User: The target is a disease resistance protein from the 50 kb inversion clade, possibly a single domain of it, and the binder is an 85-residue minibinder.

Target: MTSLATLQIYFFRELKELPSDITKLTALSDLTISDCGKLECLPEQGLEGLSSLRKLFIHSCKSLGSLPDGVRHLTSLQSLTIGGCPMLKERCKQGTGEDWHKIAHVPHVYLI

Starting binder: MSSLTARILSGSSDDDDEDELARKIKKIIRKRELRFSINDGSSTSLGIEDGTIYALKKLKESTPESEKEALRFFLNVLAALEKEQ

Predicted structure:
Amino acid sequence: MTSLATLQIYFFRELKELPSDITKLTALSDLTISDCGKLECLPEQGLEGLSSLRKLFIHSCKSLGSLPDGVRHLTSLQSLTIGGCPMLKERCKQGTGEDWHKIAHVPHVYLI
Amino acid sequence: MSSLTARILSGSSDDDDEDELARKIKKIIRKRELRFSINDGSSTSLGIEDGTIYALKKLKESTPESEKEALRFFLNVLAALEKEQ
């Protein structure tokens, strides 16, 4: 039996913050967070524990205003997709976004 | 609370009742879409325990705190299952 690789979190419509307990999933490779419209922040320190994370997909989280600094430490991250998140999309634009420096190490960044 | 859930919490359930609850819990989790996979493509079955029933009650409350607590519970269950493998 193998480790948990994929976690998908959908339609937590009242959730305002993601519990830092997510960092305990050190073998997690794919994380999806979608349609969590009141989600305002991700754990500043918590994402660092996702040392095996290869894919991060964030969609339709309209209240999410910035990426936590800990994203810069996700050195295994190969793909980041941000869609339906107008504030986060603007902050992550290459060259002009205030959060671009946190994801510049990611080979594939898709802003959709 | 459904009569099935009440029977399980009261200790009067049988194996068929618990299988039905497991199916309902999986459906509710899928509606919230807190999904799992194992690298070999199979789904991991979470053991149905009193803690799962607690998390479902928290999800039904639909407040910021209740959704956070339910998600925290499931994340800890997932972490514990990962260590057992």
């Amino acid at each position: 039996m193998t480790s948990l690789a994929t976690l998908q979190i959908y339609f937590f419509r009242e959730l305002k913050e993601l519990p830092s307990d997510i960092t305990k999933l050190t073998a997690l490779s794919d994380l999806t967070i979608s349609d969590c419209g009141k989600l305002e922040c991700l754990p500043e320190q918590g994402l660092e524990g996702l040392s095996s994370l290869r894919k991060l997909f964030i969609h339709s989280c309209k209240s999410l205003g910035s990426l936590p600094d800990g994203v810069r430490h996700l050195t295994s991250l190969q793909s980041l997709t941000i869609g339906g998140c107008p504030m986060l999309k603007e902050r992550c634009k290459q060259g002009t976004g205030e959060d671009w420096h946190k994801i510049a190490h990611v080979p594939h960044v898709y802003l959709i | 609370m459904s009569s099935l859930t009440a029977r399980i919490l009261s200790g009067s359930s049988d194996d068929d009742d618990e299988d039905e609850l497991a199916r309902k819990i999986k459906k509710i989790i899928r509606k919230r879409e807190l999904r799992f996979s194992i690298n070999d493509g199979s789904s991991t079955s979470l053991g149905i325990e009193d803690g799962t029933i607690y998390a479902l009650k928290k999800l039904k409350e639909s407040t910021p705190e209740s959704e956070k607590e339910a998600l925290r519970f499931f994340l800890n269950v997932l972490a514990a299952l990962e260590k057992e493998q």

How does the binder sit?

Advisor: All structures and effects on binding here are computed, with none measured in an experiment. The binder leans mainly on helix 4. Its E67 hydrogen-bonds to the backbone of target R13, E14 and L15, while L71 and L75 together cover target I9, F12, P19, D21 and I22. Binder K68 and R72 form salt bridges with target E17 and D21, respectively. From strand 1, E33 rests against target F11.

User: What does L78F+A79Q do to the binder?

Advisor: It is predicted to be deleterious. Both original helix 4 residues only graze the target, near its L25. The larger replacements may crowd that edge, but the variant cannot be placed reliably, so its contacts are unknown.

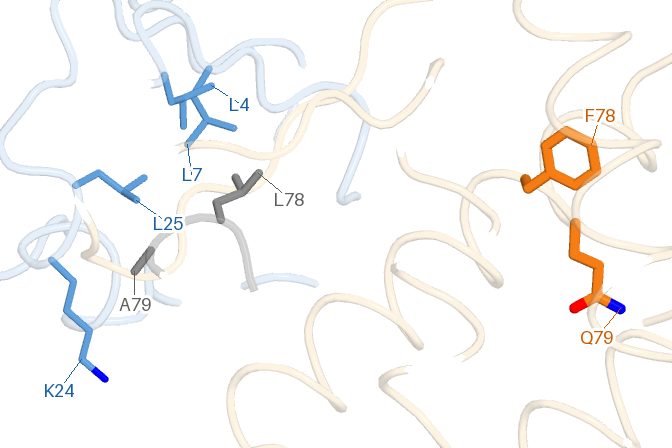
L78F+A79Q overlaid on the earlier pose near target L4, L7, K24 and L25, with old side chains gray, new ones orange and target residues blue. Throughout, dashed lines are the polar contacts of just the one model drawn; the description keeps to bonds found in a majority of the models.

User: What about E67W+E82N?

Advisor: This scores below the starting design. Binder E67 and E82 both hydrogen-bond to target backbone, the latter at A27. Tryptophan cannot accept hydrogen bonds as glutamate does, and asparagine has less reach. Either could matter, as the new pose is uncertain.

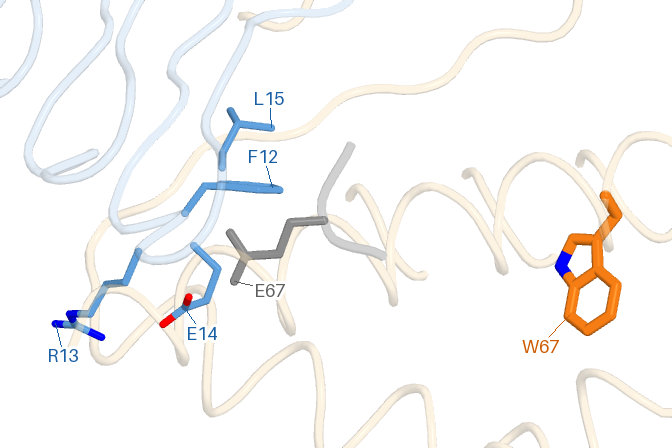
E67W overlaid on the earlier pose, beside target F12, R13, E14 and L15.

User: And N39D+E67K+L75Y?

Advisor: That is a large predicted loss, with no dependable pose. Binder loop residue N39 only skims target S3 and A5. The other mutations seem more disruptive, reversing the charge at a hydrogen-bonding site and putting a bulky ring where leucine meets target P19, D21 and I22.

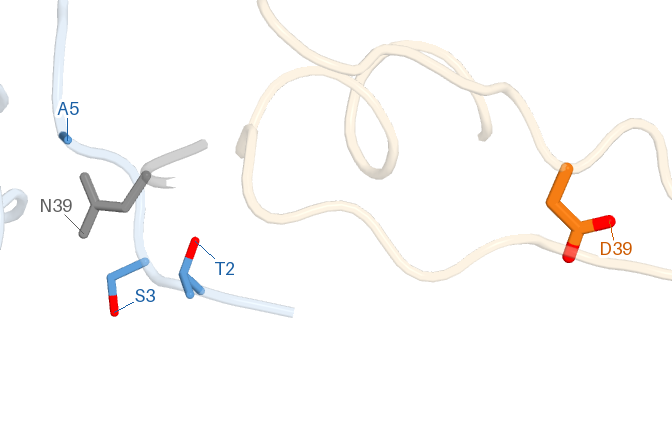
N39D overlaid on the earlier pose, near target T2, S3 and A5.

User: How does E67W+L71R+A79S fare?

Advisor: It is predicted to diminish binding. Besides removing the binder's E67 carboxylate, it puts a charge where L71 lies against target I9, F12 and P19. That seems a poor match for a hydrophobic patch, though the binding mode is unresolved.

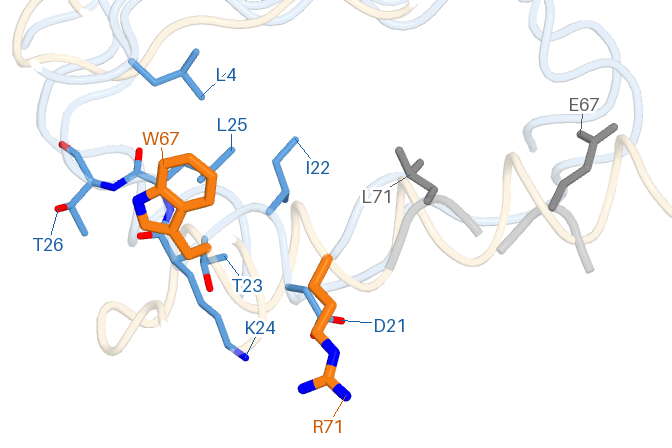
E67W+L71R overlaid on the earlier pose, with target L4, D21, I22, K24 and L25 among the residues drawn.

User: What happens with E33K+I38L+L75R?

Advisor: The design scores far below the start and finds no convincing placement. Binder E33 touches target F11, while I38 has no consistent partner. Replacing L75 with arginine may spoil the hydrophobic contact with target P19 and I22, but its share cannot be separated.

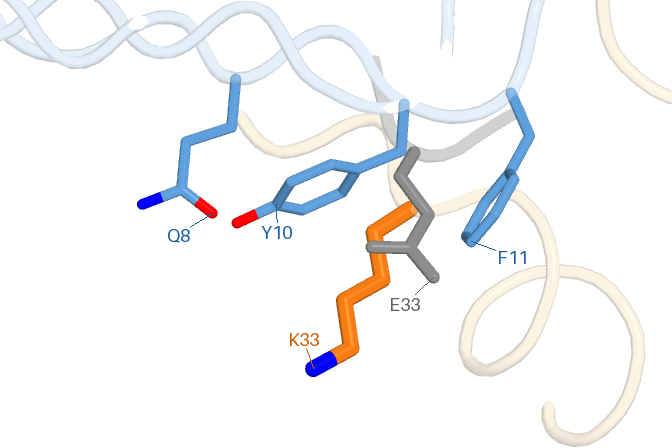
E33K near target Q8, Y10 and F11.

User: And N39S+L78I+E82L?

Advisor: A predicted loss. Binder N39 and L78 have only marginal contacts, while leucine cannot reproduce the hydrogen bond from E82 to target A27. That is a possible cause, with no trustworthy pose to check it against.

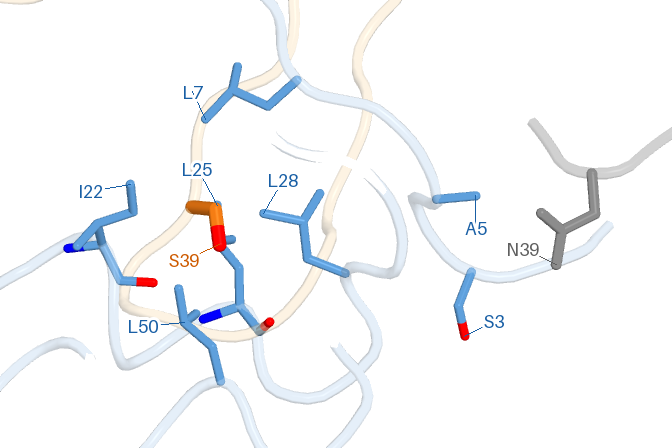
N39S overlaid on the earlier pose, with target S3, A5 and L7 among the residues drawn.

User: What does I38Y do alone?

Advisor: It is predicted to boost binding greatly, and becomes the current lead. Isoleucine at this strand 1 position has no lasting contact, whereas tyrosine lies against target S3 and L4. The binder also repositions: R30 and R32 meet target F11, and E33 pairs backbone to backbone with target Y10. The broad ring plausibly anchors the strand in this new arrangement.

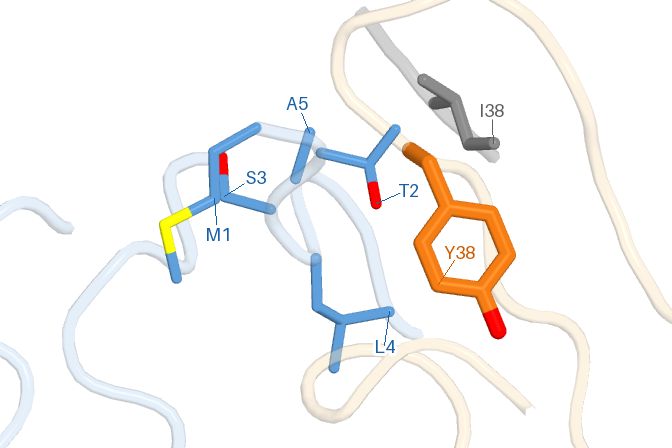
I38Y beside target M1, T2, S3, L4 and A5.

User: What does R32N+E84S do to that lead?

Advisor: It is predicted to be beneficial, so both mutations carry forward. In the binder's loop, N32 keeps arginine's contact with target F12 but gives up a salt bridge to target E14. On helix 4, E84 sits near the like-charged target E17. Serine removes that pairing, touches target L15 and hydrogen-bonds to the backbone of target K16. This may outweigh the lost bridge, though neither mutation is tested alone.

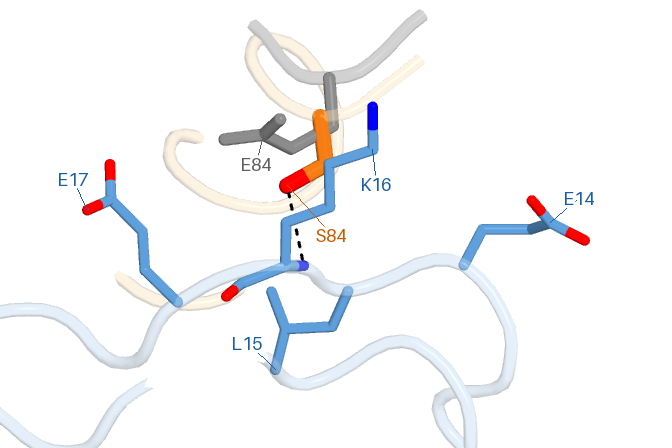
E84S beside target E14, L15, K16 and E17.

User: How about F36W+N76V?

Advisor: It scores far below the current lead, and its pose is unreliable. Binder F36, on strand 1, fits against target L4 and L7, where tryptophan may be too large. On helix 4, valine cannot make the hydrogen bond that N76 offers target D21.

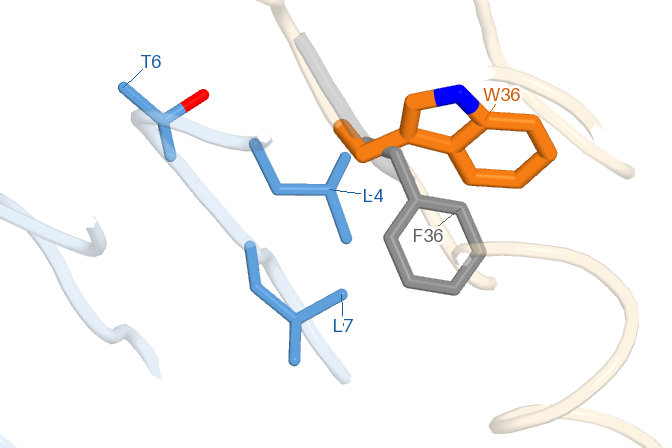
F36W near target L4, T6 and L7.

User: And R30A+A70P?

Advisor: The pair is predicted to be strongly deleterious. Alanine loses the contacts that binder R30 makes with target F11 and R13. Proline keeps the contact of A70 with target L4 and adds target L25, but it lacks a backbone NH and may distort helix 4.

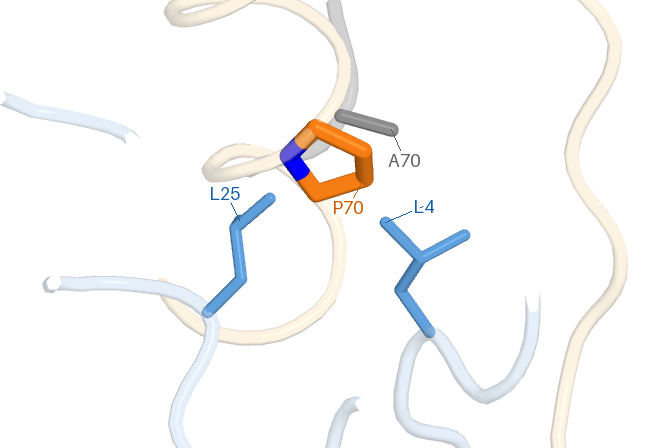
A70P beside target L4 and L25.

User: What comes of E33K+Y38H?

Advisor: A large predicted loss, leaving the binder's placement uncertain. Binder E33 bonds to target Y10 through its backbone, which lysine could also do. The smaller, more polar histidine may cover target S3 and L4 less well than tyrosine, although the charge reversal could also contribute.

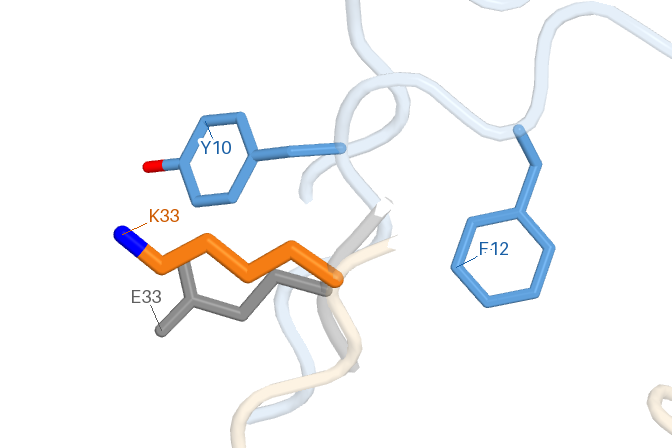
E33K near target Y10 and F12.

User: What about K58E?

Advisor: It is predicted to diminish binding sharply. Neither residue at this helix 3 position holds a contact with the target, so local contacts do not explain it. Elsewhere, binder R30, D40 and I48 lose contacts with target R13, T2 and F12, respectively, suggesting an indirect effect.

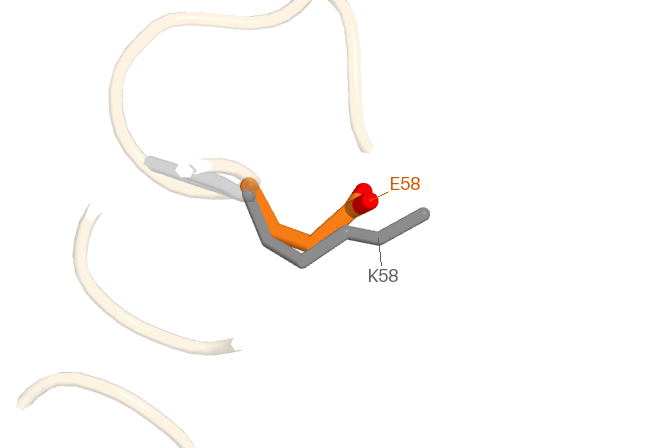
K58E, with no target residue close enough to draw.

User: And N39K?

Advisor: This scores far below the current lead. In the lead's pose, binder N39 hydrogen-bonds to target M1 and S3 and nestles against target T2. Lysine retains only the backbone pairing with target S3 and adds a contact with target A5. A short amide, able to donate and accept hydrogen bonds, apparently suits the target's N-terminus better than a long cation.

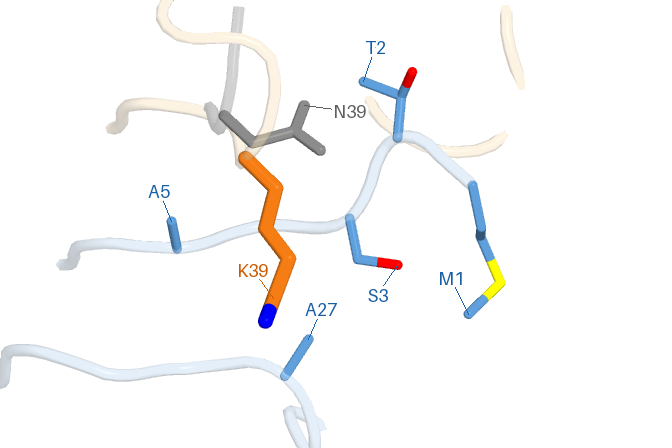
N39K among target M1, T2, S3, A5 and A27.

User: How does E33K+R72Q+L78V compare?

Advisor: It is a large predicted loss. Binder K33 keeps the backbone bond to target Y10 and also leans against that residue. Position 72 still just brushes target D21, and V78 drops leucine's faint contact with target F12. These small changes explain little, though binder R30 also loses its hold on target F11 and R13.

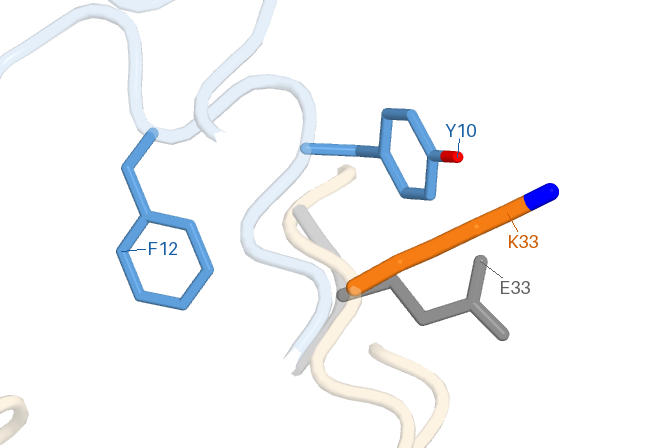
E33K beside target Y10 and F12.

User: What does E33R+Y38I+L46F do?

Advisor: It is predicted to be strongly deleterious. Back as isoleucine, binder position 38 leaves target S3 and L4 and only skims target T6 and L7. The strand slides, with binder R35 replacing position 33 as the backbone partner of target Y10. Position 46, on strand 2, stays out of contact. This fits an anchoring role for tyrosine, though three mutations are involved.

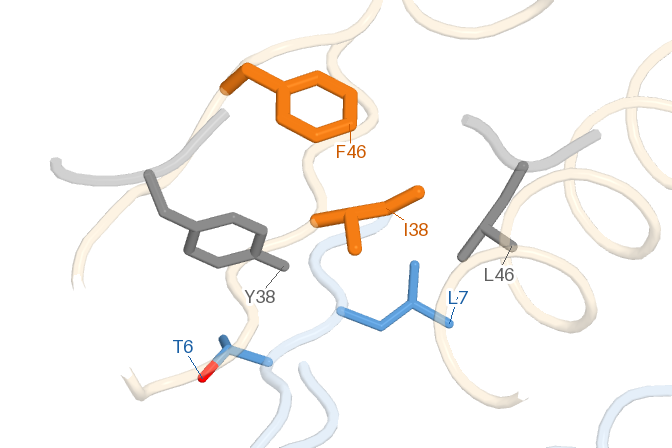
Y38I+L46F with target T6 and L7, the old binder overlaid on the new pose.

User: And E33S+S37T+A79K?

Advisor: This is a predicted gain and becomes the current lead. Binder S33 keeps the backbone bond to target Y10. T37 keeps those to target A5 and T6, while losing serine's extra hydrogen bond to the latter. Position 79 stays clear of the target, and binder V77 gains contact with target L15. Threonine's preference for strands may help, but the contacts single out no cause.

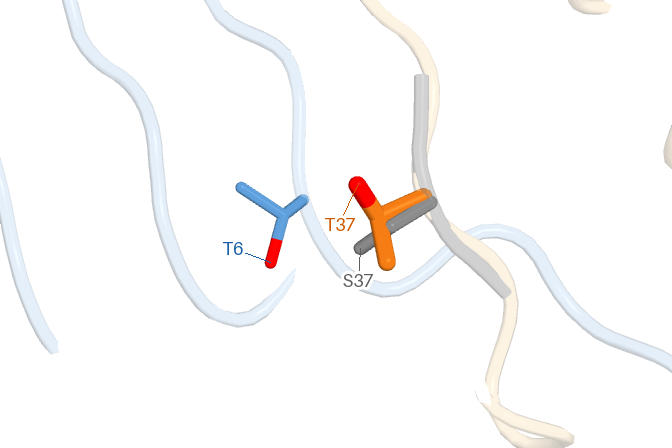
S37T beside target T6.

User: What about K31I+F73L+K83E?

Advisor: It scores far below the new lead. On helix 4, F73 spans target L7, I9, P19, D21, I22 and L25, whereas leucine misses I9, P19 and L25. K83E turns a salt bridge with target E17 into a like-charge pairing. Both plausibly hurt, while binder loop position 31 is peripheral with either residue.

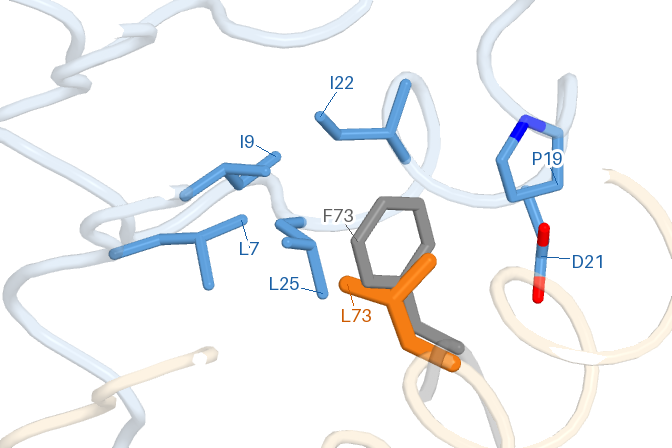
F73L among target L7, I9, P19, D21, I22 and L25.

User: And S33V+V77W?

Advisor: That is predicted to diminish binding substantially. Binder V33 preserves the backbone bond to target Y10. Tryptophan trades the contacts of V77 with target F12 and L15 for target I9 and L18, keeping P19. Binder L34, Y38 and N39 also lose contacts, so the bulky ring may be wedging the strand out of place.

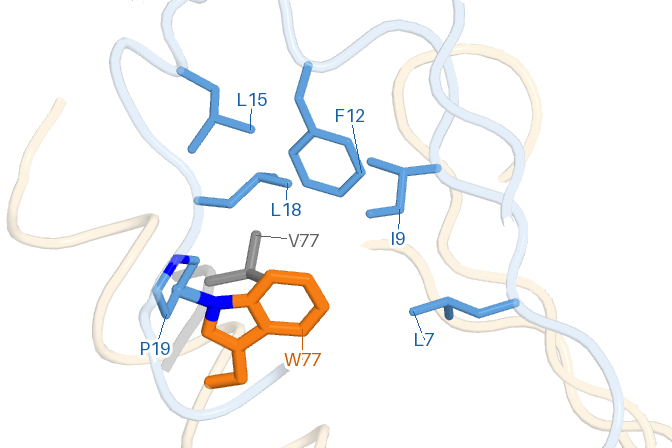
V77W among target L7, I9, F12, L15, L18 and P19.

User: Which design is best overall, and what does this target want?

Advisor: The best carries R32N+E33S+S37T+I38Y+E84S+A79K. It scores far above the start, and its predicted interface is confident.

Final binder: MSSLTARILSGSSDDDDEDELARKIKKIIRKNSLRFTYNDGSSTSLGIEDGTIYALKKLKESTPESEKEALRFFLNVLKALEKSQ

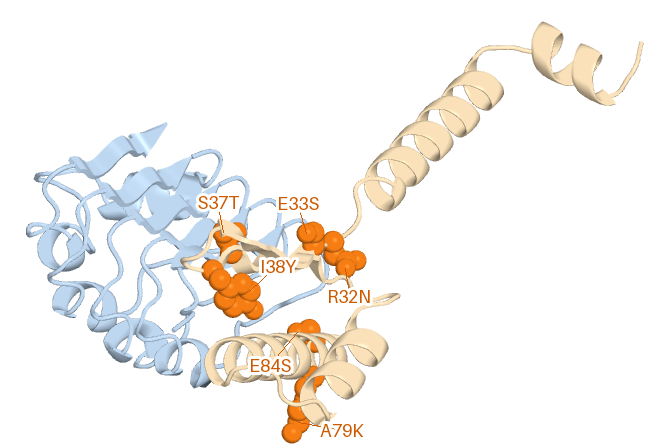
The whole final complex, with the target pale blue, the binder pale orange and side chains that differ from the start as orange spheres.

The predictions favor a binder strand that pairs with the target's N-terminal stretch, through backbone bonds from positions 33, 35, 37 and 39. Tyrosine at 38, against target S3 and L4, and asparagine at 39, bonding to target M1 and S3, have the clearest support from single mutations.

They also favor closely fitted hydrophobic side chains. Binder L34, F36, F73 and V77 cover the surface formed by target L4, L7, I9, F12, L15, P19, I22 and L25. Around it, binder R30 meets target F11 and R13, N76 hydrogen-bonds to target D21, K83 pairs with target E17, and the small, neutral S84 bonds to the backbone of target K16. Support for these choices is less direct, coming from contacts and combined mutations.

The predictions disfavor lysine at binder position 39 and, for unclear reasons, glutamate at 58. More tentatively, they argue against tryptophan at 36 or 77, a smaller side chain at 73, proline within helix 4, a positive charge at 33, and acidic residues facing target E17.